Designing a minibinder against a putative Thiomonas transglycosylase

The target is a putative transglycosylase, or possibly one domain of it, from an unclassified Thiomonas. The site is a largely helical surface bordered by loops, and the binder is an 80-residue protein with three helices.

Target sequence: MPAVAAPFVPPTAPTVQCTVQAAQRFGLPPGALAGILMNEGGRPGLWSRNANGSYDLGPAQINTLWLRKLRAHDITPAMVANNGCLNVTVAAGILALYRQQAGGDLWTALGWYHSHSPLLADQYRTRMVRRLSAALQKDPSQ

Starting binder: QELPPDHPRFNEWLRERFEEPAGRLGNLDGLRRLFRALGYPTDDPPGEANLSPETRRAIRAVTRFFRSLLGLPPSDDDDD

Modelled complex:
């Protein structure tokens, strides 16, 4: 692999504020984005290789197929992998697009974020509700 | 827990956990708990003061791209 000039900015996590702002930009509840983050289990700077040669990038595991369309706007895969607030904004846009395609149905769109296979989409949503519920039921936070 | 997967109950469940019932600005304690569980920061300065100009420009470009795909009018972001 040729040496790629990586940005000097280290990978950064998304913040609560930028996640709320991303949700507001697309009329989504911020909890839906948090649910995606919990389910995907990504990290800033993470590149997860898929069998077809694409990658899932960063905290929300954005597939590089989305980035081909964004490249014309100077958005690179490295930016999406490394910048948590940018990453979560892309995830919000994708989720909003799926919600529109689902006739406004967020429940369907959350499954489609993972897979259009009904079985896999259903498993994803079930896992999301379980993880959100478990994380919110802890009494003391420390 | 047996949260039914029907569509109106899921949306209501999310709102009850992450937004105040009475207003646009919700109680963010739930979201902060989730971020703490993820190992992400929960104490932010107001606004986008921690974002570089390059990051803010990138976020506007992504927002504009997806709003165009959604058929929404251009937002108030101005790239003159």
């Amino acid at each position: 692999m040729p040496a790629v000039a990586a940005p000097f900015v280290p990978p950064t996590a998304p913040t609560v504020q930028c996640t709320v702002q991303a949700a507001q930009r697309f009329g989504l509840p911020p909890g839906a984005l948090a649910g995606i983050l919990m389910n995907e289990g990504g990290r800033p700077g993470l590149w997860s290789r898929n069998a077809n040669g694409s990658y899932d990038l960063g905290p929300a595991q954005i597939n590089t197929l989305w980035l081909r369309k964004l490249r014309a706007h100077d958005i690179t895969p490295a930016m999406v992998a490394n910048n948590g607030c940018l990453n979560v904004t892309v995830a919000a846009g994708i989720l909003a697009l799926y919600r529109q395609q689902a006739g406004g149905d967020l429940w369907t769109a959350l499954g489609w974020y993972h897979s259009h296979s009904p079985l896999l989409a259903d498993q994803y949503r079930t896992r999301m509700v379980r993880r959100l519920s478990a994380a919110l039921q802890k009494d003391p936070s420390q | 827990q047996e949260l039914p997967p029907d569509h109106p109950r899921f949306n209501e469940w999310l709102r009850e956990r992450f937004e105040e019932p009475a207003g646009r600005l919700g109680n963010l304690d739930g979201l902060r708990r989730l971020f703490r569980a993820l190992g992400y920061p929960t104490d932010d300065p107001p606004g986008e003061a921690n974002l570089s100009p390059e990051t803010r420009r990138a976020i506007r470009a992504v927002t504009r791209f997806f709003r165009s795909l959604l058929g929404l009018p251009p937002s108030d972001d101005d790239d003159d």

Nothing here is measured: every structure and every effect on binding is a computed prediction. Each design makes substitutions in the incumbent, the best binder so far, and is compared with it.

1. Is it true that changing arginine 15 to lysine and proline 21 to aspartate leaves binding unaffected? No, predicted binding rises, and this design becomes the incumbent. Neither old residue, both in helix 1, holds a lasting contact. Lys15 now rests against the target's Trp107, while Asp21 hydrogen-bonds to its Ser133 and touches Leu132 and Leu136. Removing a proline may also steady the helix, but the two substitutions cannot be credited separately.

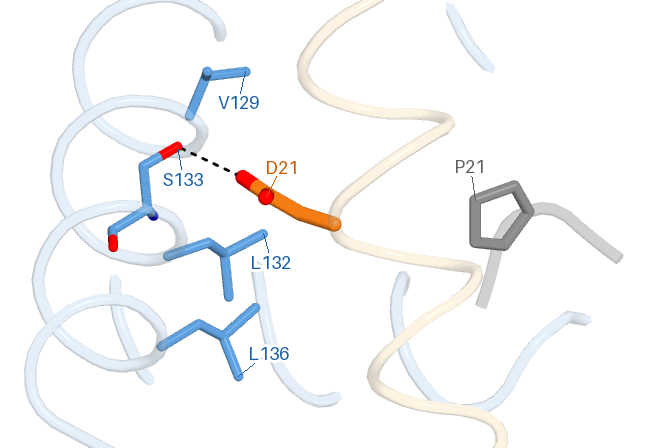
Proline 21 to aspartate near the target's Leu132, Ser133 and Leu136, with the old binder overlaid on the new pose, the old side chain gray, the new orange and target residues blue. These views use one predicted model apiece and draw its polar contacts as dashes; the text counts only contacts that most of the models share.

2. Does binding survive aspartate 21 to threonine with phenylalanine 65 to tyrosine? Yes, it is predicted to stay intact, and the incumbent stands. Thr21 keeps only the target's Leu132, so the hydrogen bonds to Ser133 appear dispensable. In helix 3, Tyr65 lies against the target's Lys69 and Leu70 just as phenylalanine does.

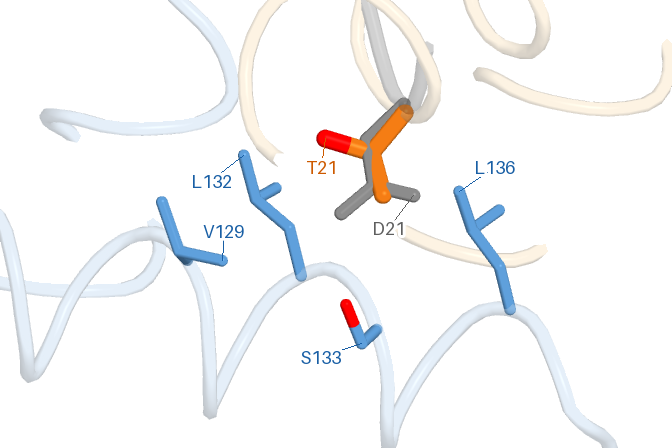
Aspartate 21 to threonine beside the target's Leu132, Ser133 and Leu136.

3. Do arginine 24 to threonine and leucine 70 to isoleucine hurt or help? Neither, in the prediction, so the incumbent stays. Thr24 still touches the target's Leu136 but loses the hydrogen bond to its backbone. Ile70, similarly nonpolar, covers the same target patch of Phe26, Ala96, Leu97 and Gln100, though without the backbone hydrogen bond to Gln100.

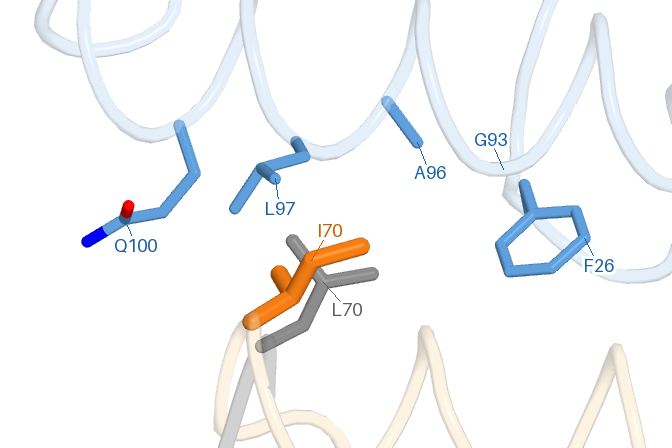
Leucine 70 to isoleucine among the target's Phe26, Ala96, Leu97 and Gln100.

4. Is binding indifferent to histidine 7 to aspartate and tyrosine 40 to phenylalanine? Essentially yes, as modelled, and neither is kept. Loop position 7 has no lasting contact either way. Lacking a hydroxyl, Phe40 gives up the hydrogen bond to the target's Gly42 backbone, but keeps Ala13 and Pro14 and reaches Arg43 and Pro59, which may compensate.

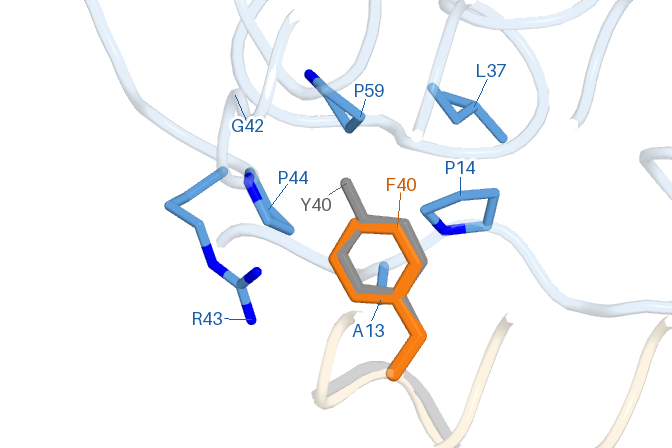
Tyrosine 40 to phenylalanine near the target's Ala13, Pro14, Gly42, Arg43 and Pro59.

5. Does binding come through phenylalanine 35 to isoleucine and phenylalanine 66 to tyrosine intact? No, it is predicted to weaken, and the design is dropped. In helix 2, Phe35 spans the target's Thr15, Val16, Thr19 and Leu37, whereas the smaller Ile35 reaches only Val16. In helix 3, Tyr66 loses the target's Trp66 and Val90 and brings a hydroxyl to a nonpolar patch. Either change could be responsible.

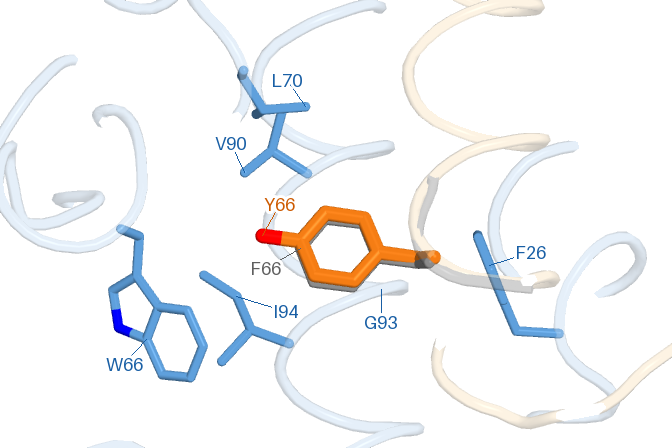
Phenylalanine 66 to tyrosine among the target's Phe26, Trp66, Val90, Gly93 and Ile94.

6. Do phenylalanine 35 to histidine and leucine 38 to tyrosine help or hurt? They hurt predicted binding, so the incumbent remains. The more polar His35 loses the target's Leu37. Tyr38 leaves the target's Leu37 and Met38 and hydrogen-bonds to the backbone of Gly41 and Gly42 instead. These bonds seem a poor exchange for nonpolar contact.

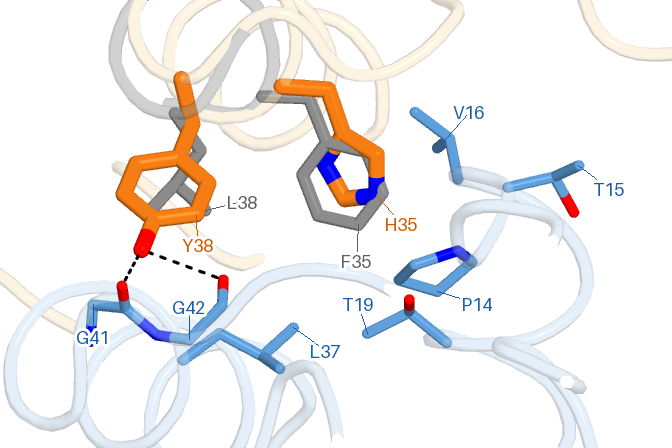
Phenylalanine 35 to histidine and leucine 38 to tyrosine near the target's Val16, Leu37, Gly41 and Gly42.

7. Is it true that leucine 38 to methionine and phenylalanine 65 to glutamate make no difference? Yes, computed binding is about the same, and the incumbent holds. Methionine, flexible and nonpolar, preserves the contacts with the target's Leu37 and Met38. Glu65 loses the target's Lys69, keeps its Leu70 and hydrogen-bonds to His73, so a ring seems unnecessary here.

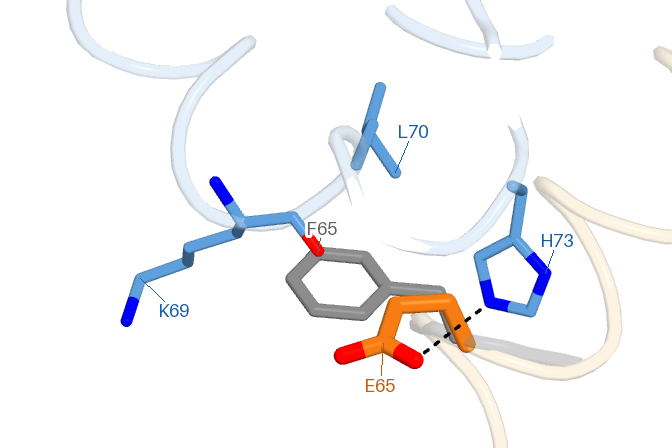
Phenylalanine 65 to glutamate beside the target's Lys69, Leu70 and His73.

8. Does binding withstand glutamate 2 to tyrosine and leucine 70 to glutamate? Yes, the prediction hardly moves, and neither is carried forward. Position 2 stays clear of lasting contact. Glu70 loses the target's Phe26 but retains Ala96, Leu97 and Gln100. Perhaps its carbon chain does the packing while its charge faces water.

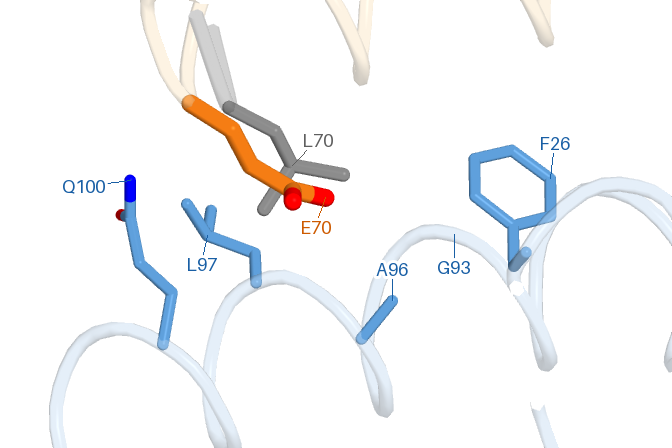
Leucine 70 to glutamate near the target's Phe26, Ala96, Leu97 and Gln100.

9. Are arginine 24 to valine and phenylalanine 66 to leucine a help or a hindrance? Neither, as computed, and the incumbent stays. Val24 touches the target's Leu136 without a hydrogen bond. Leu66 keeps only the target's Phe26 and Gly93. Since that shrinkage is tolerated, the setback in design 5 more likely comes from Ile35 or from tyrosine's hydroxyl.

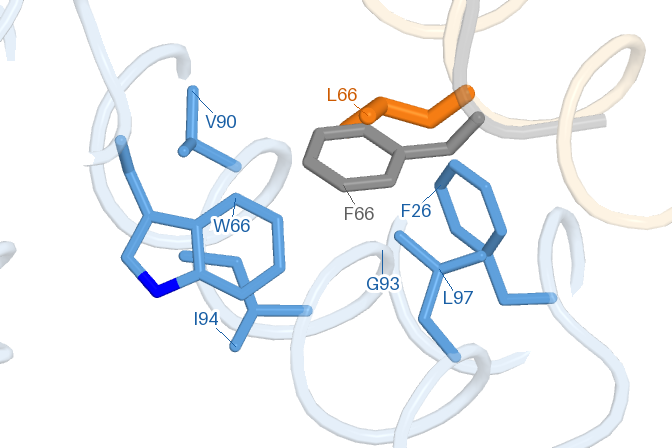
Phenylalanine 66 to leucine among the target's Phe26, Trp66, Val90, Gly93 and Ile94.

10. Do arginine 24 to asparagine and leucine 31 to methionine leave binding as it is? Yes, essentially, in the model, so both are set aside. Asn24 only grazes the target's Leu136. The longer Met31, in helix 2, trades the target's Val16 for Thr19, Val20 and Ala34 while keeping Pro30, but the wider reach brings no net gain.

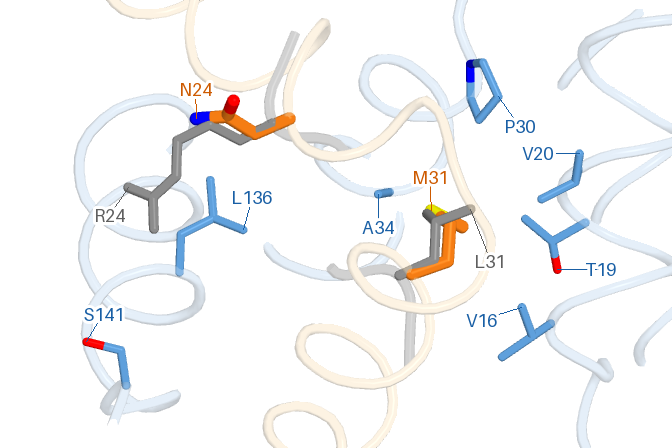
Leucine 31 to methionine and arginine 24 to asparagine near the target's Val16, Val20, Pro30 and Leu136.

11. Does binding survive lysine 15 to arginine and arginine 33 to lysine? Yes, it is predicted to hold, and the incumbent is unchanged. Arg15 keeps the target's Trp107 and adds a salt bridge to Asp105. Lys33 skims the target's Ala135 and Leu136, where arginine has no lasting contact. Lysine at position 15 therefore seems inessential to the gain in design 1.

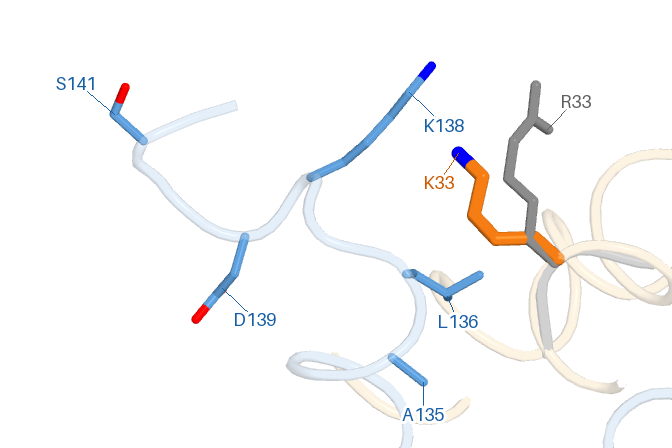
Arginine 33 to lysine near the target's Ala135 and Leu136.

12. Do leucine 38 to methionine and arginine 67 to isoleucine hurt or help? Neither, by prediction, and the incumbent stands. Methionine again matches leucine's contacts. In helix 3, Ile67 swaps a hydrogen bond to the target's Arg25 backbone for nonpolar contact with Phe26, apparently an even trade.

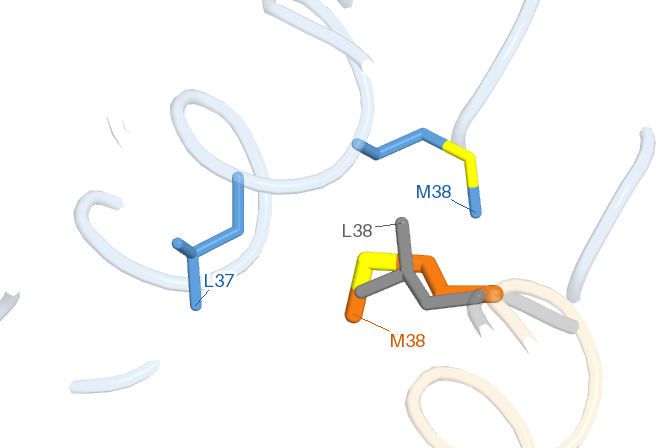
Leucine 38 to methionine against the target's Leu37 and Met38.

13. Is it true that phenylalanine 10 to tyrosine and glycine 30 to alanine leave binding unaffected? No, predicted binding rises, making this the new incumbent. Before and after, position 10 merely brushes the target's Thr126, and position 30 its Leu136, so their contacts do not explain the gain. Alanine may stabilize helix 2 better than glycine. Elsewhere, the binder's Ala22 and Arg32 now meet the target's Gly31 and Val16, respectively.

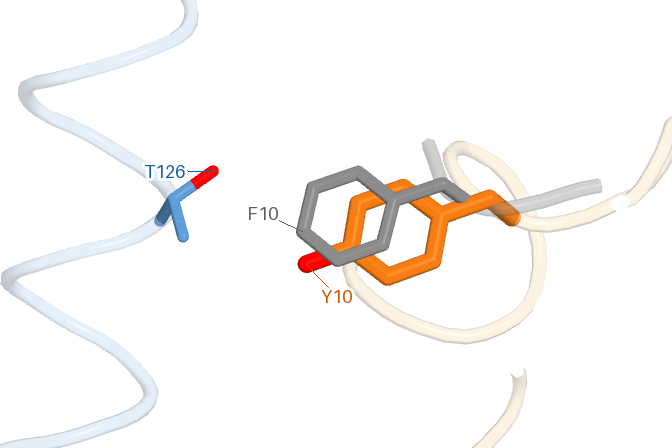
Phenylalanine 10 to tyrosine near the target's Thr126.

14. Does binding hold up under proline 45 to aspartate and serine 75 to leucine? Yes, at about the same predicted level, and neither is kept. Pro45 only grazes the target's Gln17, whereas Asp45 hydrogen-bonds to Thr15 and the backbone of Val16 and Gln17. Leu75, also in a loop, newly reaches the target's Arg25. Contacts lost by the binder's Asp44, Ile59 and Thr63 may offset these gains.

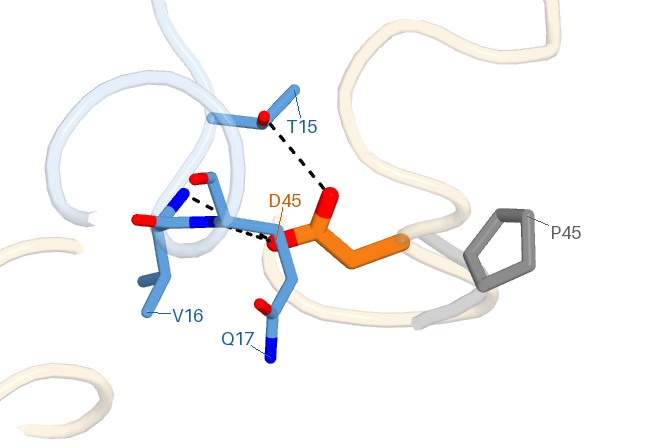
Proline 45 to aspartate beside the target's Thr15, Val16 and Gln17.

15. Is asparagine 11 to arginine, paired with proline 45 to aspartate, helpful or harmful? Neither, in the model, so the incumbent remains. In helix 1, Arg11 exchanges a hydrogen bond to the target's Trp107 for a salt bridge to Asp122. Asp45 repeats its hydrogen bonds, with the same losses elsewhere.

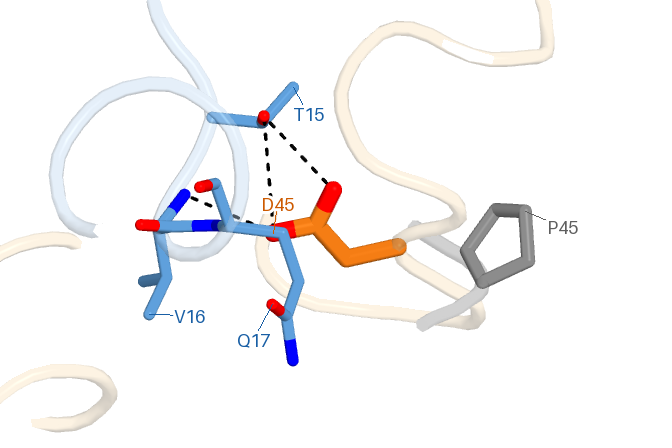
Proline 45 to aspartate, again with the target's Thr15, Val16 and Gln17.

16. Is binding unmoved by arginine 24 to leucine and alanine 30 to histidine? Essentially yes, as predicted, and the incumbent stays. Leu24 keeps the target's Leu136 but not the backbone hydrogen bond, and His30 leans on Leu136 more fully than alanine does. Extra bulk here seems to add little.

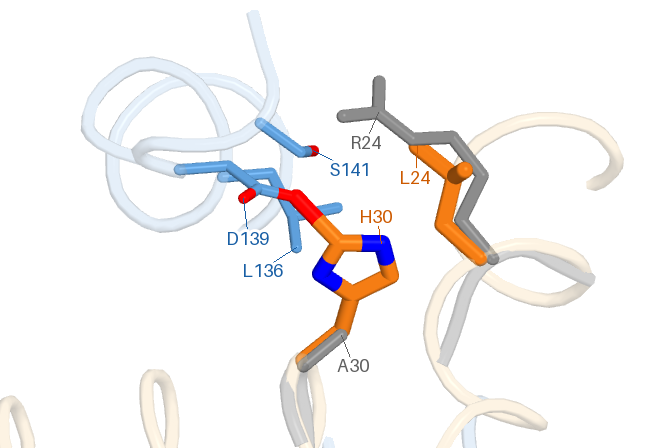
Arginine 24 to leucine and alanine 30 to histidine around the target's Leu136.

The best binder is design 13, which carries Tyr10, Lys15, Asp21 and Ala30. It is predicted to bind better than the starting binder, with a confidently modelled interface.

Final binder: QELPPDHPRYNEWLKERFEEDAGRLGNLDALRRLFRALGYPTDDPPGEANLSPETRRAIRAVTRFFRSLLGLPPSDDDDD

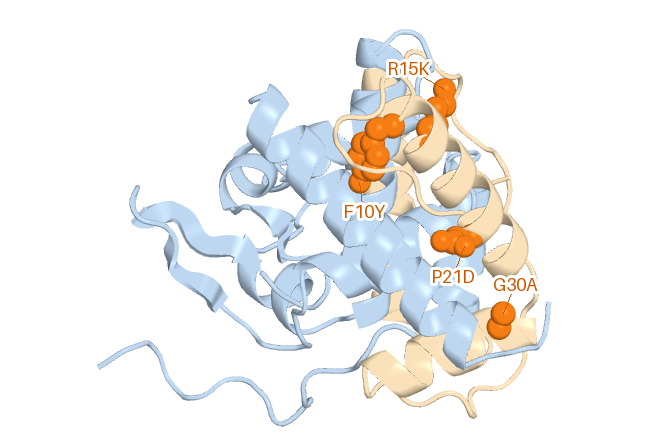
The final complex, with the target pale blue, the binder pale orange and side chains that differ from the start as orange spheres.

What does this target want? The predictions favor nonpolar side chains along all three helices. In helix 1, the binder's Leu14 and Phe18 cover the target around Trp107, Val129 and Leu132, although neither is varied here. In helix 2, they favor phenylalanine at 35 and leucine or methionine at 38, facing the target around Val16, Leu37 and Met38. In helix 3, Ile59 and Val62, also unvaried, meet the target's Leu86, and phenylalanine or leucine at 66 meets its Phe26 and Gly93.

The predictions also favor aspartate or threonine over proline at binder position 21, and Tyr10 together with Ala30, though no design isolates these effects. Positions 24, 65 and 70 accept varied chemistry, and added hydrogen bonds or salt bridges at 11, 15 and 45 bring no net predicted gain. What they argue against is a smaller or more polar residue at 35 combined with tyrosine at 38 or 66.